Reshaping a nanobody against a PilZ domain protein

The target was a PilZ domain-containing protein from Alphaproteobacteria, possibly one domain of a longer chain: MIWNYVREQKPRATNRRRYRRHTVAQMRAEIDQTKARIQDISEASVRVIGAPSWLVPGQGIAMRLIFPTPKKEIRIPIYGQVLRRSEIGLIVIYSRPLDHWSISFKTLIDAGHNLVSA

The starting binder was a nanobody of 121 residues: QVQLVESGGGLVQAGGSLRLSCAASGFTDPVWRMEWYRQAPGKEREGVATIFPNGHGTRYADSVKGRFTISRDNAKNTVYLQMNSLKPEDTAVYYCNVLTVSRDGVEVDYWGQGTQVTVSA

The site combined an arginine-rich stretch of the target, from Arg16 to Arg21, with neighbouring strands and loops bearing Ser42, Ser45, Gln81, Leu83, Ile93 and Arg96. The nanobody's CDR3 loop ran alongside the arginine-rich stretch, while CDR1 and CDR2 met the surface around Gln81 and Ile93. Residues are numbered sequentially along each chain, without an antibody numbering scheme.

Every structure here was predicted, and every outcome reflects a computed rating of the interface, not a measurement. Each mutant was built from, and compared with, the best design so far, called the incumbent.

The first mutant changed the nanobody's Phe52 to Gln in CDR2 and Val108 to Glu in CDR3, and it scored far below the starting design. Phe52 had rested against the target's Gly80, Gln81, Ile93, Tyr94 and Ser95, whereas Val108 only grazed Arg17 and Arg18. No reliable complex was predicted, so the new contacts are unknown, but a flexible amide is plausibly a poor substitute for a broad ring.

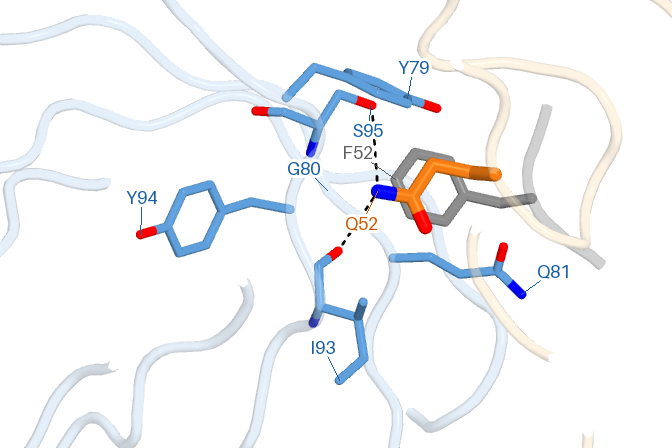
Phe52 to Gln near the target's Gln81, Ile93 and Tyr94, with the old side chain gray, the new one orange and target residues blue. In every panel, a dashed line is a polar contact in that particular model; a bond that most other predictions lack is treated as absent in the text.

Glu107 to Leu with Val108 to Ile was heavily disfavored by the calculation, which could not place the binder with confidence. Glu107 had paired its backbone with the target's Tyr19, formed a salt bridge with Arg21 and hydrogen bonded to Ser42 and Ser45. Leucine can make none of those polar side-chain contacts, a likelier problem than the modest enlargement at 108.

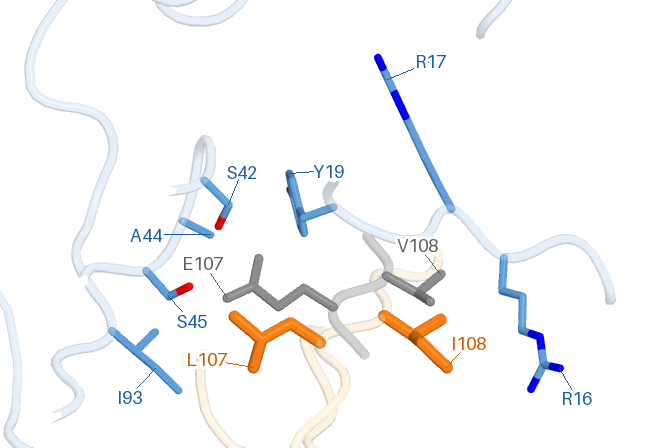
Glu107 to Leu and Val108 to Ile near the target's Arg17, Tyr19, Ser42 and Ser45.

With Phe52 to Asn and Val101 to Gln, the modelled interaction got much weaker. Val101, in CDR3, had leaned on the target's Leu83, so both replacements put polar amides where hydrocarbon had packed. Either could explain why no dependable arrangement emerged.

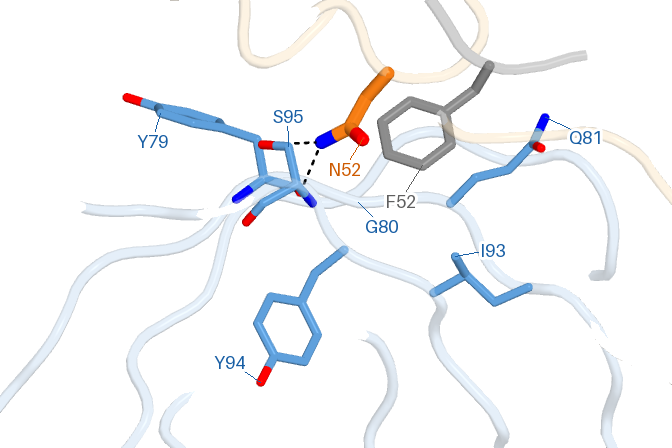
Phe52 to Asn beside the target's Gly80, Gln81, Ile93 and Tyr94.

Pro53 to Ser plus Asp109 to Tyr also scored far below the incumbent, with its position on the target unresolved. The backbone of Pro53, in CDR2, had hydrogen bonded to the target's Gln81. Asp109, in CDR3, had paired backbones with Arg17, hydrogen bonded to Tyr19 and formed a salt bridge with Arg96. Serine may have loosened the loop, while tyrosine removed a negative charge from very basic surroundings.

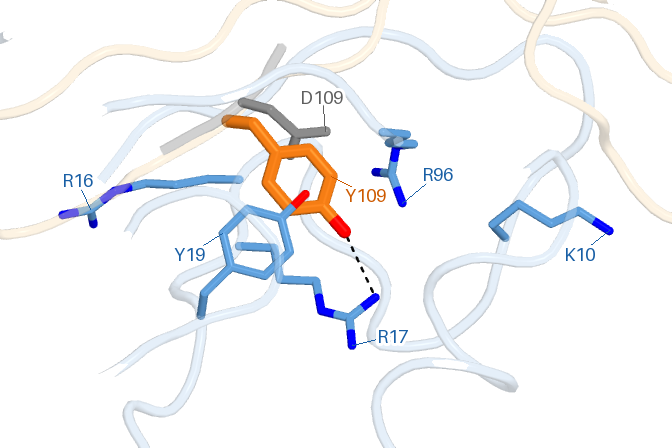
Asp109 to Tyr among the target's Arg16, Arg17, Tyr19 and Arg96.

Phe52 to Leu and Pro53 to Trp together weakened the modelled interaction, though less severely. Leu52 still touched the target's Gly80 and Tyr94 but lost Gln81, Ile93 and Ser95. Trp53 kept the backbone hydrogen bond to Gln81 and packed against that residue, and the nanobody's Trp32 picked up Ile93. These additions apparently did not make up for the lost ring at 52 or the lost rigidity of proline.

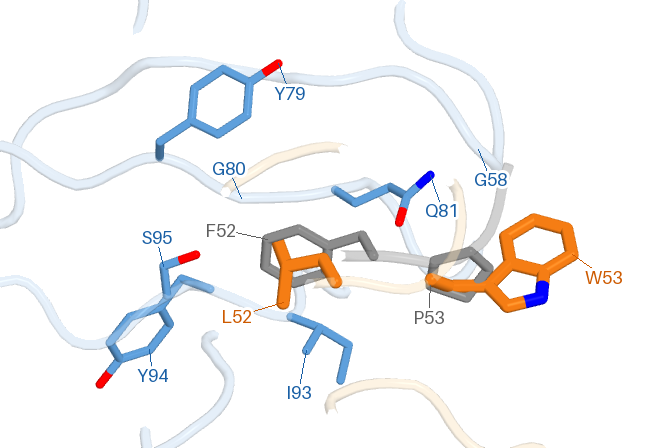
Phe52 to Leu and Pro53 to Trp near the target's Gly80, Gln81 and Tyr94.

The calculation strongly disfavored Pro53 to Lys combined with Glu107 to Lys, and gave no trustworthy geometry. Both replacements brought positive charge toward an arginine-rich target. At 107, the former salt bridge with the target's Arg21 would be expected to turn into repulsion.

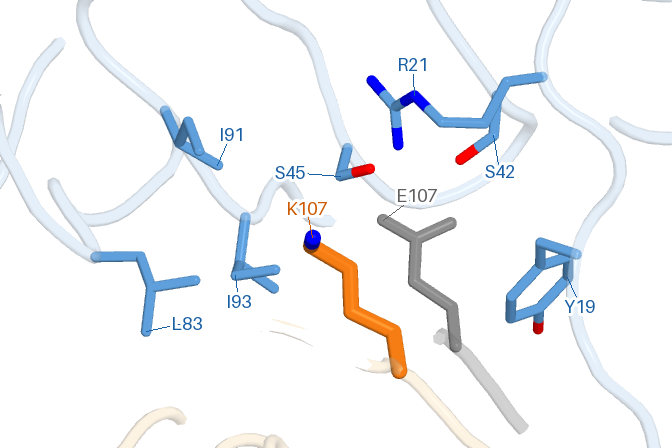
Glu107 to Lys near the target's Tyr19, Arg21, Ser42 and Ser45.

A mutant carrying Val101 to Met and Asp109 to Gln scored far below the incumbent, and its docking was uncertain. Methionine stayed hydrophobic but was longer than the valine that had fitted against the target's Leu83. Glutamine could still hydrogen bond but had no charge to offer Arg96. Their separate costs could not be distinguished.

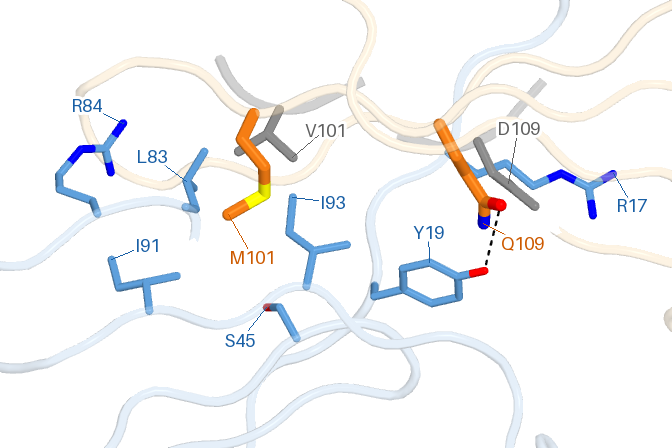
Val101 to Met and Asp109 to Gln, with the target's Arg17, Tyr19, Leu83 and Arg84.

For Phe52 to Trp with Asp109 to Glu, the modelled interaction got weaker. Trp52 packed on the target's Ile93, Tyr94 and Ser95 but gave up Gly80 and Gln81, while the nanobody's Trp32 gained Ile93. Glu109 preserved the aspartate's contacts and added a salt bridge with Arg17. That points to the bulky tryptophan as the likelier liability, although neither replacement was tested alone.

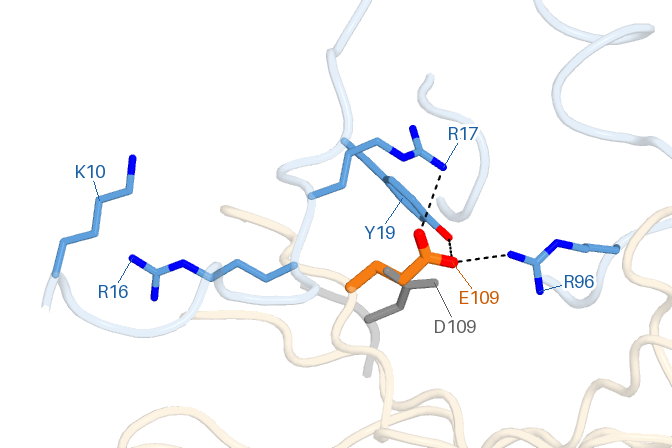
Asp109 to Glu beside the target's Arg17, Tyr19 and Arg96.

Phe52 to Asn alongside Pro53 to Ala was sharply disfavored, leaving no credible complex to inspect. The pair removed both the ring that covered the target's Gly80 and Ile93 and the proline that restrained the backbone near Gln81. CDR2 probably became smaller and floppier at once.

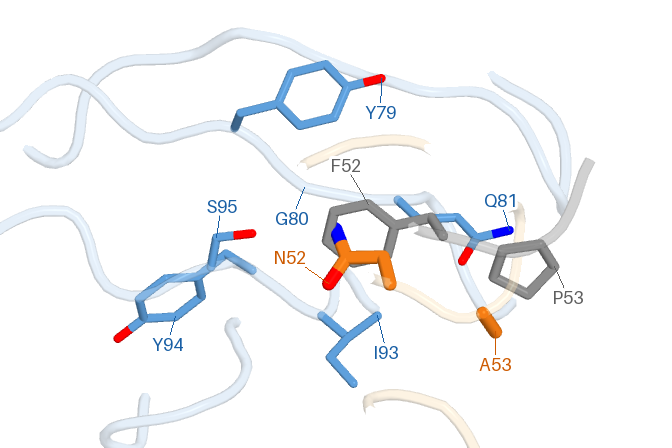
Phe52 to Asn and Pro53 to Ala near the target's Gly80, Gln81 and Ile93.

Changing Pro53 to Asn and Leu99 to Ile made the modelled interaction much weaker, and the binder could not be placed reliably. Leu99, in CDR3, had nestled against the target's Tyr19, Ala44 and Ile93. Isoleucine is equally greasy but branches closer to the backbone, which may have spoiled the fit. Losing the proline could also account for the result.

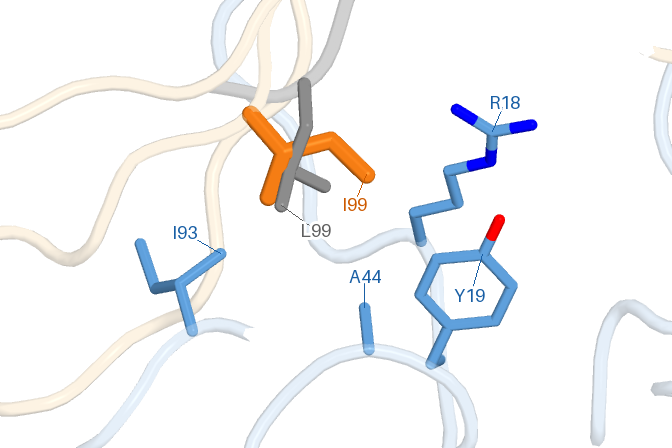
Leu99 to Ile against the target's Tyr19, Ala44 and Ile93.

Phe52 to His and Glu107 to Ile scored far below the incumbent, again without a convincing structure. Histidine kept a ring at 52, albeit a smaller and more polar one. Isoleucine, like leucine earlier, had nothing polar to present to the target's Arg21, Ser42 or Ser45.

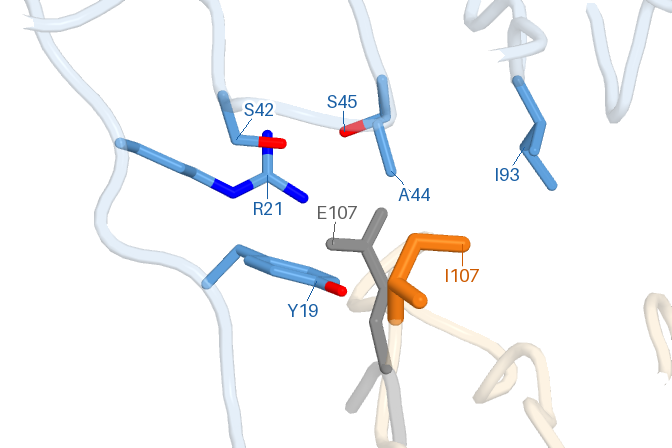
Glu107 to Ile facing the target's Tyr19, Arg21, Ser42 and Ser45.

The pairing of Glu107 to Ser with Asp109 to Tyr was heavily disfavored and yielded no settled binding mode. It removed the salt bridges to the target's Arg21 and Arg96 together. Both new side chains carried hydroxyls, suggesting that hydrogen bonding ability could not stand in for the reach and charge of the original acids.

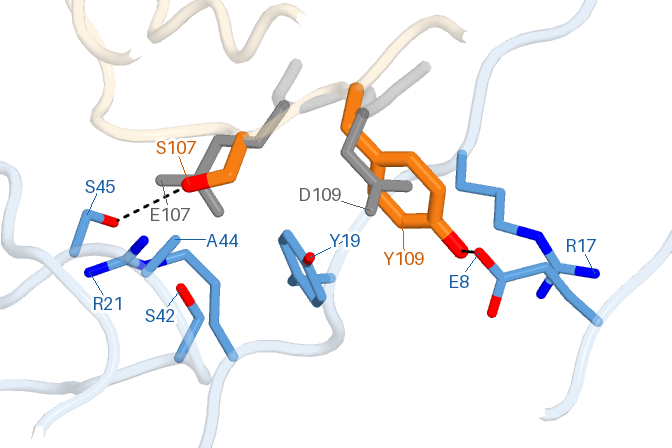
Glu107 to Ser and Asp109 to Tyr along the target's Arg17, Tyr19 and Arg21.

With Phe52 to Val and Pro53 to Tyr, the modelled interaction weakened greatly and the geometry was too uncertain to read. Valine was probably too short to span the target's surface from Gly80 to Ser95, and an aromatic ring one position along did not rescue the design.

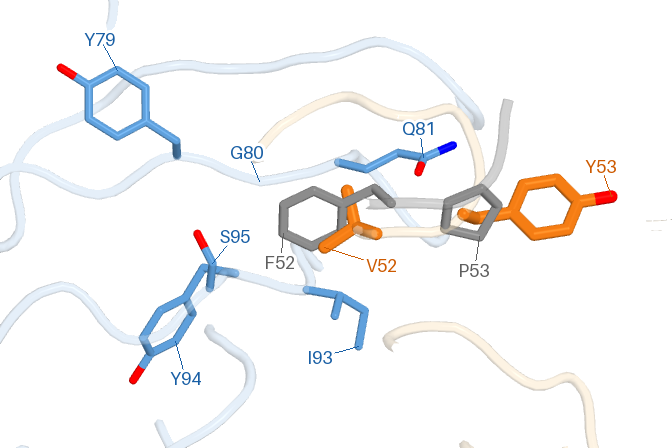
Phe52 to Val and Pro53 to Tyr by the target's Gly80, Gln81 and Ser95.

Phe52 to Ala plus Asp109 to Gln scored far below the incumbent, which was still the starting design. Alanine cut the ring back to a methyl group, and glutamine removed the charge that had paired with the target's Arg96. Either loss may explain the lack of a well-defined complex.

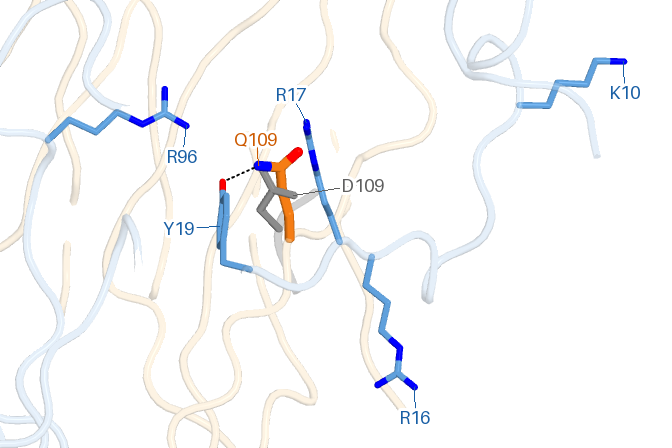
Asp109 to Gln near the target's Arg17, Tyr19 and Arg96.

Asn54 to Leu in CDR2, with Val106 to Tyr in CDR3, scored above the incumbent and took its place. Asn54 had only brushed the target's Gly58 and Gln81. Leu54 packed against Pro57, Gly58, Gln81 and Leu83, and its backbone hydrogen bonded to Gln81. Tyr106 lay against Arg18, as the valine had. The binder also shifted, bringing its Trp32 and Arg33 onto the target's Ile93 and its Phe52 onto Tyr79. Filling an underused, partly hydrophobic patch is a reasonable explanation, but the credit belongs to the pair. Both replacements were carried forward.

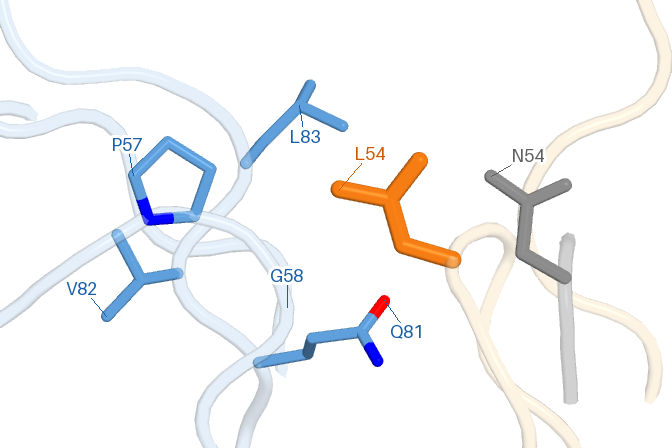
Asn54 to Leu near the target's Pro57, Gly58, Gln81 and Leu83, with the old binder laid onto the new pose.

Returning Leu54 to Asn while changing Leu99 to Phe was strongly disfavored against the new incumbent, and no reliable placement was found. The reversal withdrew the side chain that had just packed around the target's Pro57 and Leu83. Since the starting design had tolerated Asn54, phenylalanine may also have crowded the space between Tyr19, Ala44 and Ile93.

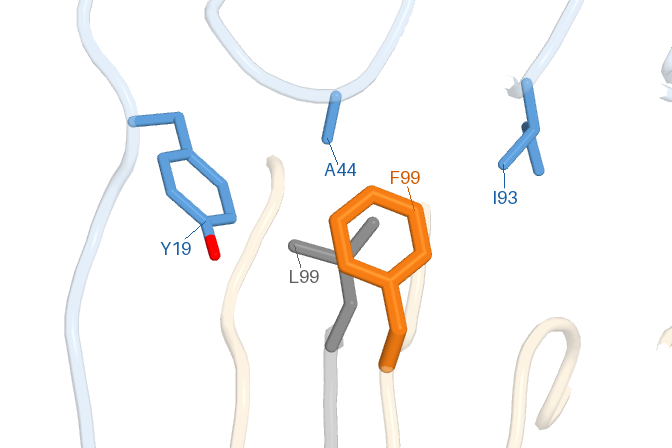
Leu99 to Phe beside the target's Tyr19, Ala44 and Ile93.

Phe52 to Tyr with Asp109 to Glu made the modelled interaction much stronger, and this mutant became the incumbent. The binder moved again. Of the phenylalanine's packing partners on the target, Tyr52 retained only Ser95, but it gained a hydrogen bond to the backbone of Arg96. Glu109 kept the contacts with Tyr19 and the Arg17 backbone, and switched its salt bridge from Arg96 to the Arg17 side chain.

The nanobody's Trp32 left the target's Leu83 to pack on Gln81 and Tyr94. It also took over a hydrogen bond to the Tyr94 backbone from the nanobody's Arg33, which lost its contact with Ile93 as well. Glu109 had appeared earlier in a disfavored mutant, so any benefit from it seems to depend on context. The gain may have come from the whole rearranged interface, and neither replacement can claim it alone.

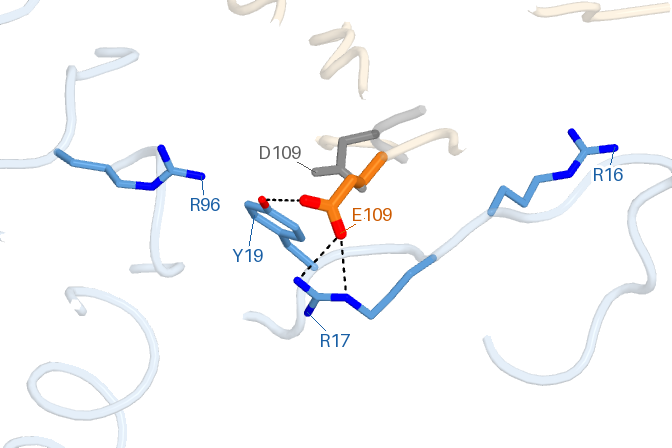
Asp109 to Glu with the target's Arg16, Arg17, Tyr19 and Arg96.

Val101 to Glu together with Tyr106 to Met scored far below that incumbent. Glu101 formed a salt bridge with the target's Arg84 but abandoned the valine's packing on Leu83 and Ile93. Tyr106 had by then settled against Arg21 and hydrogen bonded to Arg47, whereas Met106 lay against Arg18 and Arg20. As the binder shifted, its Trp32 and Arg33 reverted to their earlier contacts. A new salt bridge apparently could not repay the lost packing and the undoing of the previous arrangement.

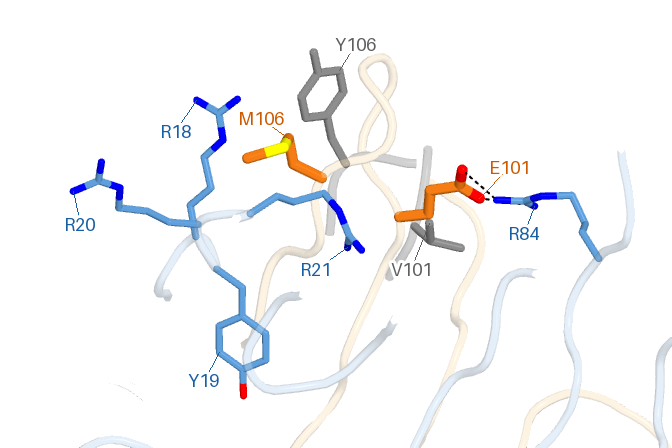
Val101 to Glu and Tyr106 to Met near the target's Arg18, Arg20, Arg21 and Arg84, with the old binder laid onto the new pose.

The best design overall therefore carried Phe52 to Tyr, Asn54 to Leu, Val106 to Tyr and Asp109 to Glu. It scored far above the start, with a confidently predicted interface, and had this sequence: QVQLVESGGGLVQAGGSLRLSCAASGFTDPVWRMEWYRQAPGKEREGVATIYPLGHGTRYADSVKGRFTISRDNAKNTVYLQMNSLKPEDTAVYYCNVLTVSRDGYEVEYWGQGTQVTVSA

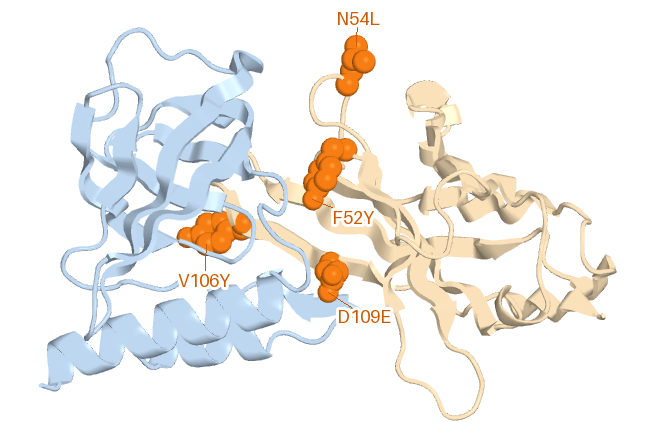
The final complex, with the target pale blue, the binder pale orange and side chains that differ from the start as orange spheres.

For this target, the predictions favor a CDR3 that pairs its backbone with the arginine-rich strand and meets the arginines with acids. The binder's Glu107 engaged the target's Tyr19, Arg21, Ser42 and Ser45, and Glu109 engaged Arg17 and Tyr19. Elsewhere, the binder's Asp104 paired with the target's Arg84 and its Glu35 with Arg96. Compact hydrophobic residues suited binder positions 99 and 101, with leucine on the target's Tyr19 and valine on Leu83 and Ile93.

Around that core, the predictions favor aromatic residues that can both pack and hydrogen bond: Trp32 at the target's Tyr94, Tyr52 at Ser95 and Arg96, and Tyr106 at Arg21 and Arg47. Leu54 arrived with an improvement, but in the final structure it was the binder's His56 that covered the target's Tyr79 to Gln81, so the leucine's lasting role is unclear.

The calculation disfavored every mutant that removed the negative charge at 107 or 109, replaced Pro53, Leu99 or Val101, or put anything other than phenylalanine or tyrosine at 52. Those are the changes to avoid, with the caution that replacements always came in pairs and the case against each is an inference.